# Editing a minibinder against a transposon-transfer assisting protein

Target sequence: MRNVNLEENELTITAIFQQHTKEETIQTLKEALEVLEQEESDSENDEIIEIINSTVGKLQQIEDKYYYSLDLNYYLNNLEDDAYEA

Starting binder: SSQRERLNKELRKLMKRLKKFKKKVKEYIEELLKKTKDPEFVKRILKEYAIQEAKMKEGEKLGDSFKGNLLYIKAAGFAVGLLAEAKRKAAQ

Predicted structure:
């Protein structure tokens, strides 16, 4: 219960919605859920909602020190560099 | 490279959802800002949203590409963050 591993898609979701603090990032993810849940249910949409819900739950459990050690900007920058190959 | 392809698939799904909500997010922010009595906060949020809206348009011009999709979804994600900020401010 000390640290929970974020799956790759959860890291991506966190990085996309990241704000200045872990708490702000969590609130932004919760807002995304509210926006997404206003549409009618859809099997594709259910998968995305499940990923965001899992991410929020994990972020609420991880230690701040561990969260801030994640280099989310470096992760996103590496993804952008890979875009040149595509 | 296979990691990138898997990620691009997830980004496309999220992008489709956020494109459907783009108008709603903008409308929600504008409604919340009408209730906000801090003119410097209102000015900042509107400026930041305009920047993200421009980035979303830039991403759309790149077509269905990984670079364009990533640019779009990052800007859309930030815009959702602005909505969350506006909600917190309006609750004060």

The target is a transposon-transfer assisting protein from Bacillota, or possibly one domain of it. The site is mostly helical, with hydrophobic residues such as I13, I16, F17, V35 and L36 among acidic ones such as E31, E39 and E47. The 92-residue binder meets it with helices 1 and 3.

All structures and outcomes here are computed predictions, not laboratory measurements. Each candidate is made from, and compared with, the best design so far, called the parent sequence.

## 1. E10K + R17Q

Q: What does E10K + R17Q do in helix 1?

A: It is predicted to impair binding. In the parent, binder E10 sits near the like-charged target E47, while binder R17 hydrogen-bonds to target N45 and the L36 backbone. Lysine might be expected to relieve the repulsion, but the candidate cannot be placed reliably on the target, and neither edit can be blamed alone.

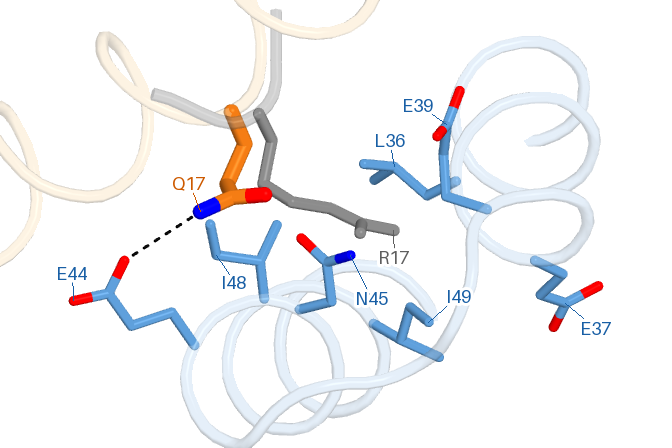
R17Q near target L36, N45 and I48, with the old side chain gray, the new one orange and target residues blue. Throughout, dashed lines are the polar contacts of just the one model drawn; some don't hold up in repeat predictions, and the text doesn't count them.

## 2. K74Q + G81T

Q: How does K74Q + G81T fare in helix 3?

A: The pair is predicted to impair binding. Binder K74 originally rests against target L76, and binder G81 grazes target Q19 and T28. Losing a positive charge or crowding the glycine's position could matter, but the new complex is too uncertain to say.

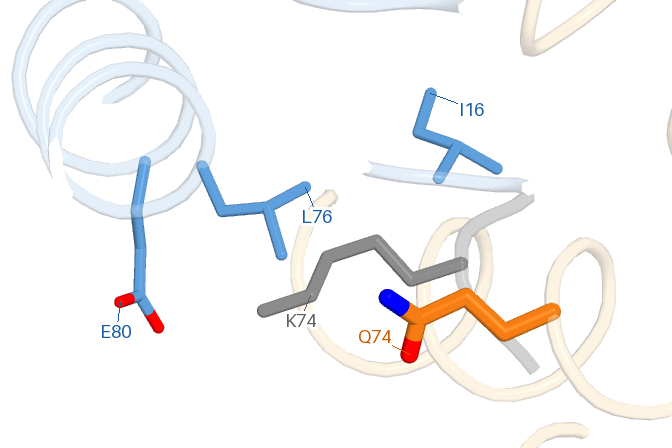
K74Q with target I16, L76 and E80.

## 3. R6K

Q: Does R6K, one positive side chain for another, matter?

A: Predicted binding is essentially unchanged. Neither residue holds a steady target contact from this helix 1 position. The salt bridge from binder K13 to target E47 disappears without evident cost, and the starting design remains the parent sequence.

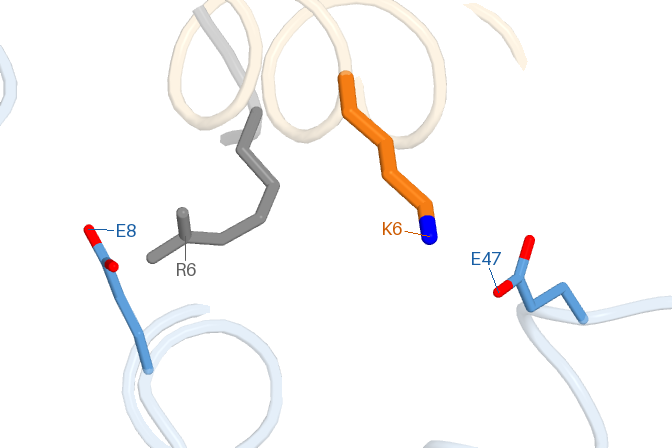
R6K with target E8 and E47.

## 4. L18A

Q: What happens when L18A shortens a helix 1 side chain?

A: The edit is predicted to impair binding. Binder L18 only brushes target F17, and the alanine candidate has no dependable modelled placement. So light a contact hardly explains the result; leucine may also support the binder's own fold.

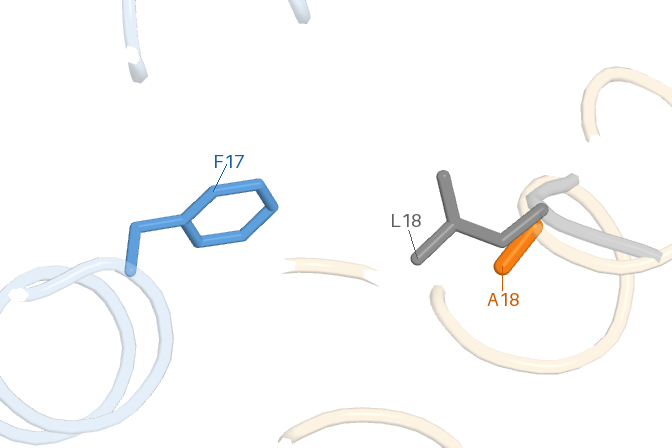
L18A beside target F17.

## 5. L18H

Q: And what about L18H at the same position?

A: This too is predicted to impair binding, again with an uncertain placement. Histidine is much larger than alanine but polar, which suggests that the position beside target F17 needs hydrophobic character as well as bulk.

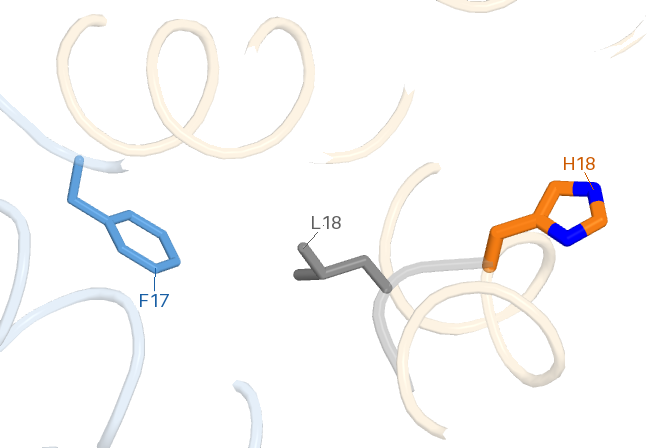
L18H beside target F17.

## 6. E10F

Q: What does E10F, an aromatic ring in place of an acid, do?

A: It is predicted to improve binding greatly. The glutamate's negative charge near target E47 is gone, and phenylalanine settles against target N9, I13, I48 and I51. Relieving repulsion while covering a largely hydrophobic patch is the likely reason. Binder R17 also gains a salt bridge to target D42. This candidate becomes the parent sequence.

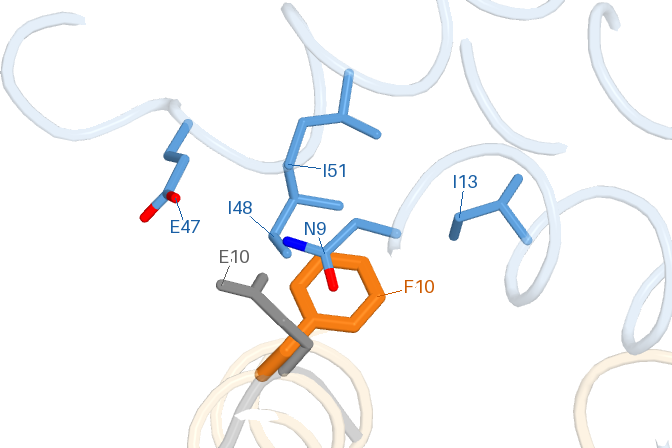
E10F among target N9, I13, E47, I48 and I51.

## 7. L7V + F21I

Q: How does helix 1 respond to the smaller side chains of L7V + F21I?

A: The pair is predicted to improve binding. Binder position 7 keeps target L79 and trades T12 for E8, while binder I21 meets target V35, L36 and E39 just as phenylalanine does. Elsewhere, binder Q3 reaches target L79, and other contacts come and go. These shifts offer no clear explanation and single out neither edit. Both are carried forward.

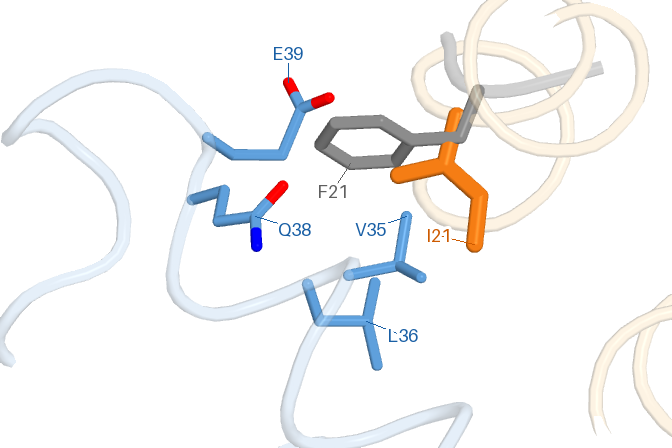
F21I with target V35, L36, Q38 and E39.

## 8. Y28E

Q: What follows when Y28E puts an acid in helix 1?

A: Predicted binding stays about level. Tyrosine lies against target V35 and hydrogen-bonds to Q38; glutamate gives up both and sits near the negative target E31. The contacts look poorer and do not explain the neutral result. The edit is not kept.

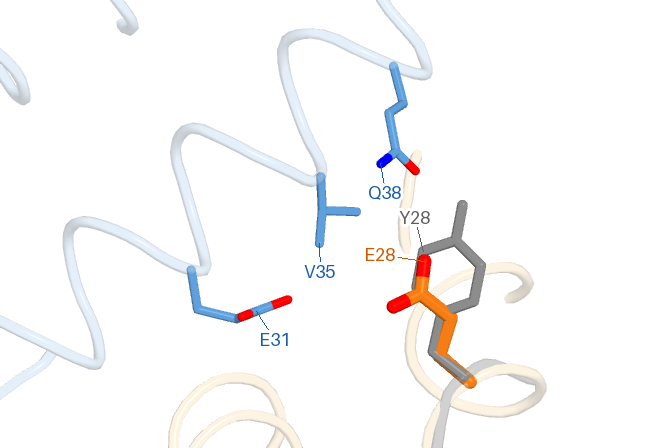
Y28E with target E31, V35 and Q38.

## 9. F10H

Q: How does a different ring, F10H, compare?

A: Histidine is predicted to impair binding. It retains target N9 but loses the phenylalanine's contacts with T12, I13, I48 and I51. A polar ring is probably a poor partner for this isoleucine-rich patch, so binder F10 stays.

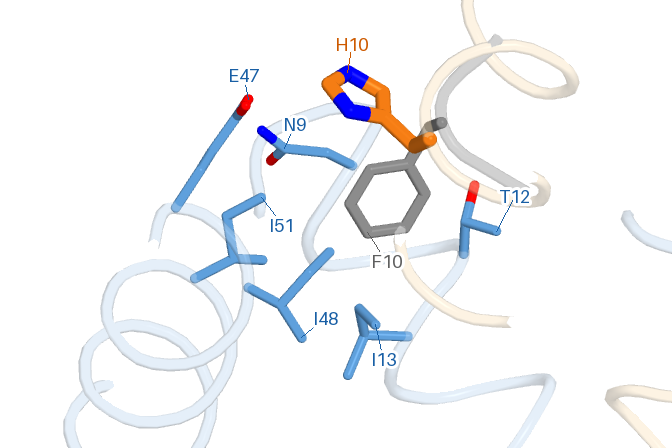
F10H with target N9, T12, I13, I48 and I51.

## 10. K13I + R88K

Q: What is the effect of K13I + R88K, one edit on each contacting helix?

A: Little change in binding is predicted. Binder position 13 exchanges a salt bridge to target E47 for packing against E44 and I48. In helix 3, K88 lacks the arginine's hydrogen bond to target Q27. New packing may offset the lost polar contacts, or those contacts may count for little. The parent sequence stands.

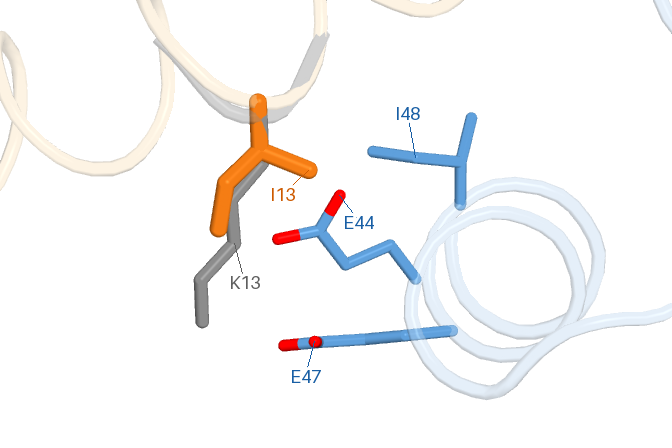
K13I with target E44, E47 and I48.

## 11. G77M + R88L

Q: What do the hydrophobic edits G77M + R88L do in helix 3?

A: They are predicted to impair binding severely. Binder G77 lies just within reach of target I16, F17 and T28. Methionine contacts target F17 and A32, while binder V80 loses target T28, and binder L88 cannot hydrogen-bond to target Q27 as arginine does. A long side chain at 77 may wedge the helices apart, though the pair does not isolate it.

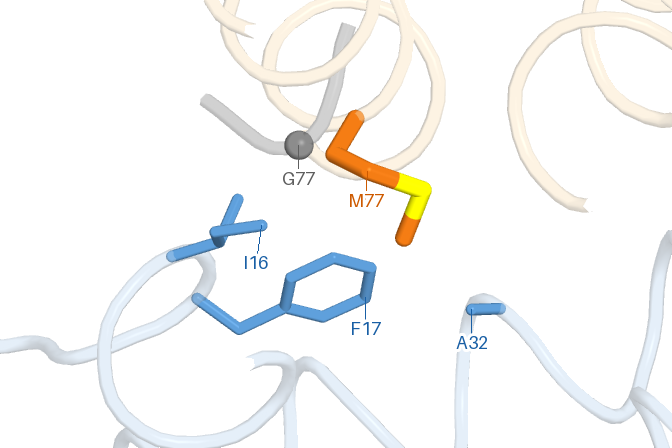
G77M with target I16, F17 and A32.

## 12. F10L + L83F

Q: What if leucine and phenylalanine trade places, as in F10L + L83F?

A: The exchange is predicted to impair binding. Binder L10 keeps target N9 and T12 but no longer reaches I13, I48 or I51. In helix 3, F83 keeps the contact with target E31 and adds V35. On this candidate alone, either edit could be responsible.

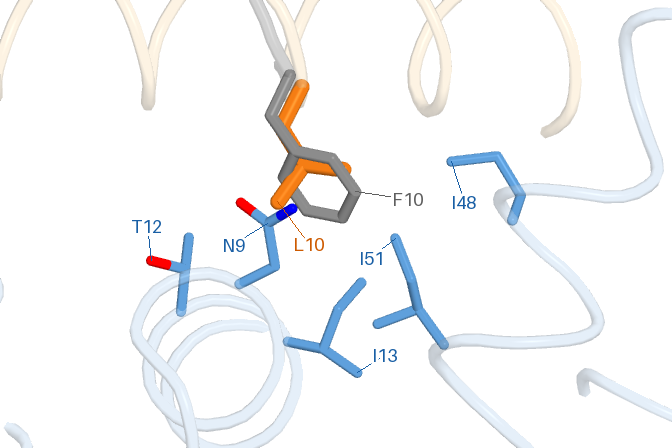
F10L with target N9, T12, I13, I48 and I51.

## 13. F10L

Q: What does F10L do by itself?

A: Predicted binding is about the same, although leucine again touches only target N9 and T12. Being hydrophobic may matter more here than the ring's full reach, which also fits the poorer showing of glutamate and histidine. The result points to L83F, alone or in combination, as the previous candidate's liability. The parent keeps F10.

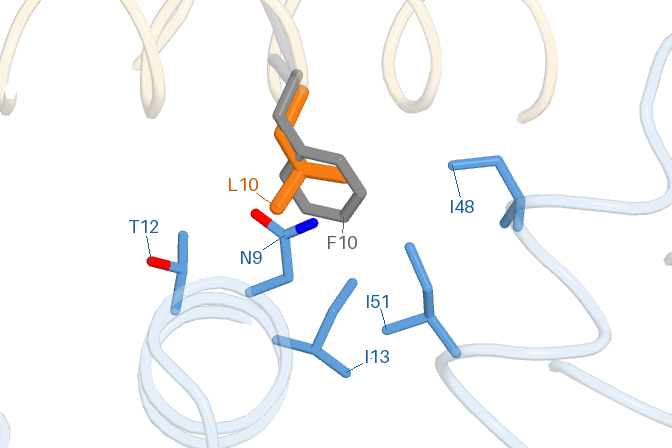
F10L beside target N9, T12, I13, I48 and I51.

## 14. R17V + F78Q

Q: How does R17V + F78Q, making one position hydrophobic and another polar, turn out?

A: It is predicted to improve binding. In helix 1, valine loses the arginine's salt bridge, made with target D46 in this parent, but keeps L36 and I48 and adds E44. In helix 3, F78 has no stable target partner, whereas glutamine hydrogen-bonds to the backbone of target I16 and Q18, a role that suits its amide. Binder K20 also gains a hydrogen bond to target N45. Either edit could supply the gain, and both enter the parent sequence.

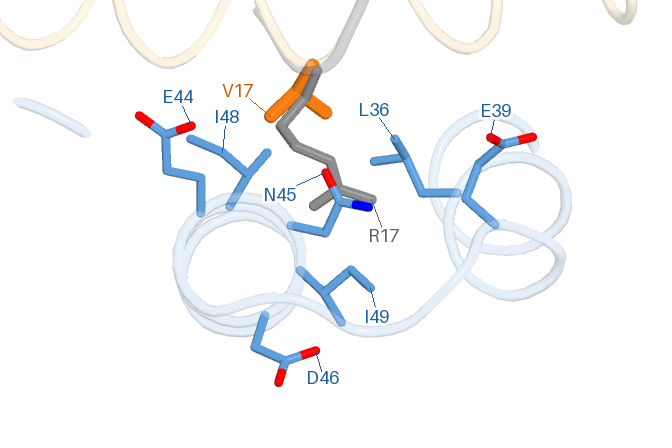
R17V with target L36, E44, N45, D46 and I48.

## 15. R4P + L18I

Q: What does R4P + L18I do to helix 1?

A: It leaves predicted binding much as it is. Where binder R4 skims target L79, proline rests against L79, D82 and A83; a helix's first turn often tolerates proline. Binder I18 touches target F17 more lightly than leucine does in this parent but, unlike alanine or histidine, preserves hydrophobic bulk. Neither edit is adopted.

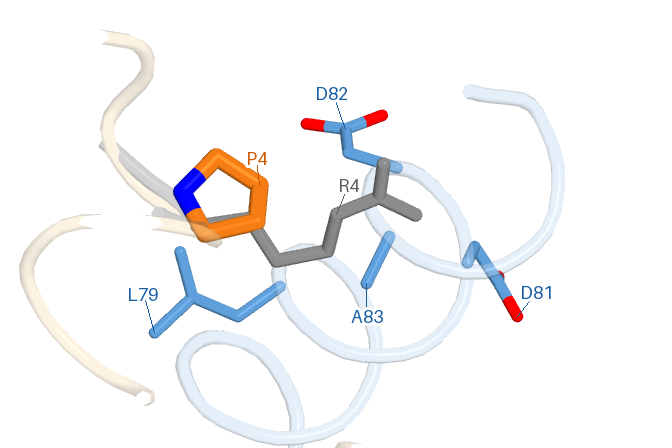
R4P with target L79, D81, D82 and A83.

## 16. R4K + F10L

Q: How does R4K + F10L compare with the current parent?

A: No real difference in binding is predicted. Binder K4 contacts target D82 in place of arginine's light touch on L79. Binder L10 again holds target N9 and T12 while losing the isoleucines, supporting the idea that leucine is adequate here. The parent sequence is retained.

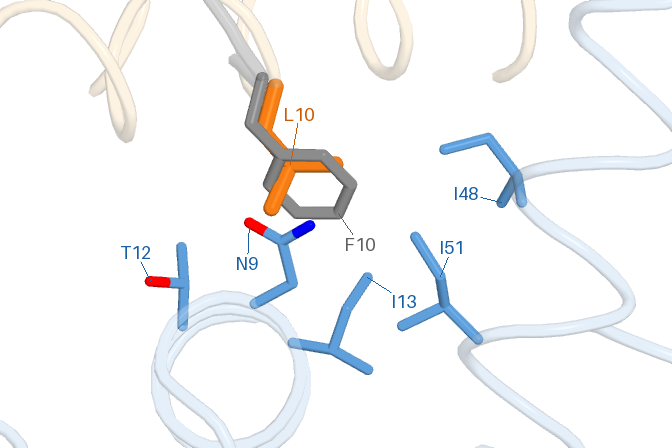
F10L among target N9, T12, I13, I48 and I51.

## 17. K13R + Y28T

Q: What comes of K13R + Y28T in helix 1?

A: Predicted binding holds steady. Binder R13 preserves the salt bridge to target E47, while binder T28 loses the tyrosine's contacts with target V35 and Q38. Together with Y28E, this suggests that the tyrosine contributes little. The edits are not carried forward.

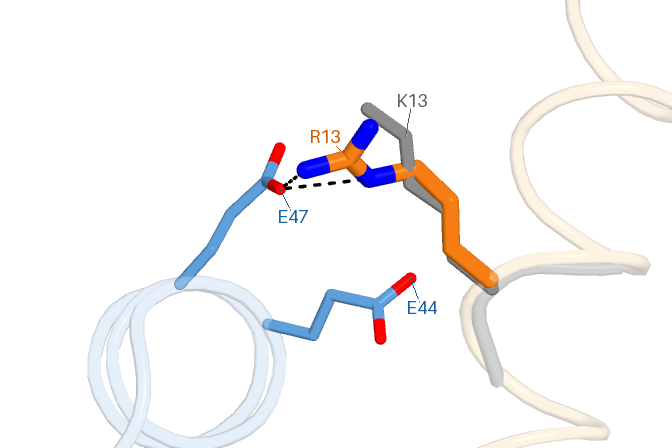
K13R with target E44 and E47.

## 18. R4K + L70K

Q: What do the two lysines of R4K + L70K do?

A: They leave predicted binding about even. Binder position 4 stays in only faint contact with the target. In helix 3, L70 leans on target E80, whereas lysine forms a salt bridge with it, hydrogen-bonds to N77 and touches L76. Binder K74, meanwhile, trades target L76 for the A15 backbone. The new polar contacts may merely replace interactions with water, and the parent is unchanged.

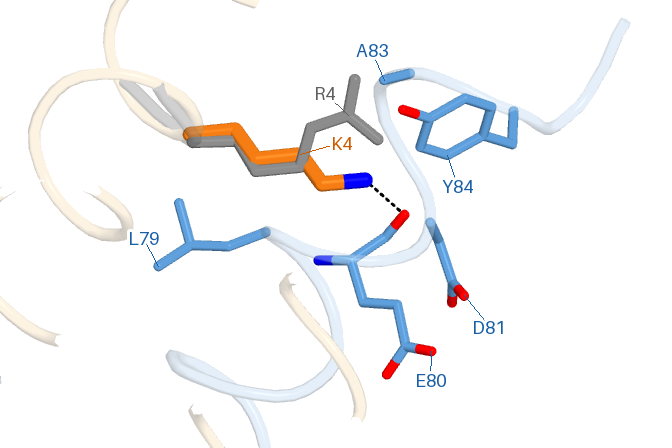
R4K with target L79, E80, D81, A83 and Y84.

## 19. K74M + G77F

Q: How does helix 3 respond to K74M + G77F?

A: The pair is predicted to impair binding sharply. Binder position 74 shifts from target L76 to I16, and F77 presses against target F17, T28, L29 and A32, where glycine makes only glancing contact. Binder Q78 loses its hydrogen bond to the target I16 backbone. As with G77M, bulk at 77 plausibly obstructs a close fit, although both candidates carry a second edit.

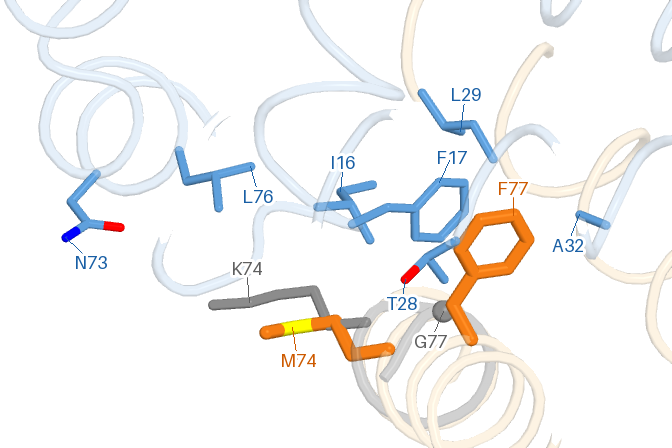
G77F and K74M with target I16, F17, T28, L29, A32 and L76.

## The best design

Candidate 14 ranks best, carrying L7V + E10F + R17V + F21I + F78Q. Its modelled interface is confident, and together these edits are predicted to improve binding greatly over the start.

Final sequence: SSQRERVNKFLRKLMKVLKKIKKKVKEYIEELLKKTKDPEFVKRILKEYAIQEAKMKEGEKLGDSFKGNLLYIKAAGQAVGLLAEAKRKAAQ

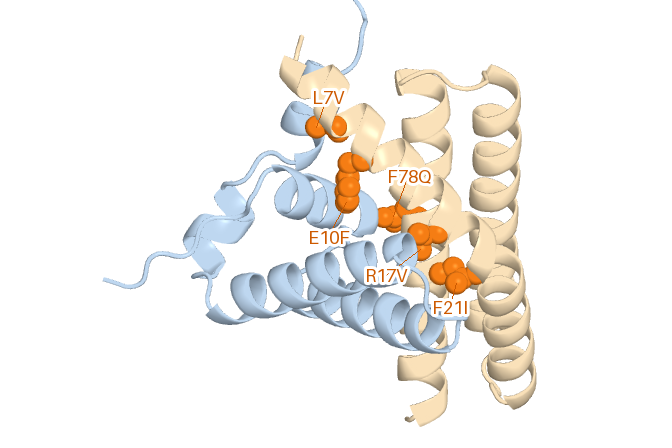
The whole final complex, with the target pale blue, the binder pale orange and side chains that differ from the start as orange spheres.

## What this target wants from a binder

The predictions most clearly favor a hydrophobic side chain at binder position 10, facing target I13, I48 and I51. Phenylalanine covers that patch, and leucine does about as well. Further along helix 1, the best design lays aliphatic L14, V17, L18 and I21 across target I13, F17, V35, L36 and I48, with leucine or isoleucine suiting position 18.

On helix 3, the favored arrangement keeps glycine at 77, flanked by I73 against target I16 and V80 against target F17 and A32. Binder Q78 reaches the target backbone, though its benefit cannot be separated from that of V17, nor that of V7 from I21. Positive binder residues such as K20, K24 and K87 meet the acidic rim, while positions 4, 6, 13, 28 and 70 tolerate the substitutions tried.

The predictions argue against glutamate or histidine at 10 and alanine or histidine at 18. On evidence from paired edits, they also disfavor phenylalanine at 83 and, most strongly, bulky residues at 77, even though these add contacts.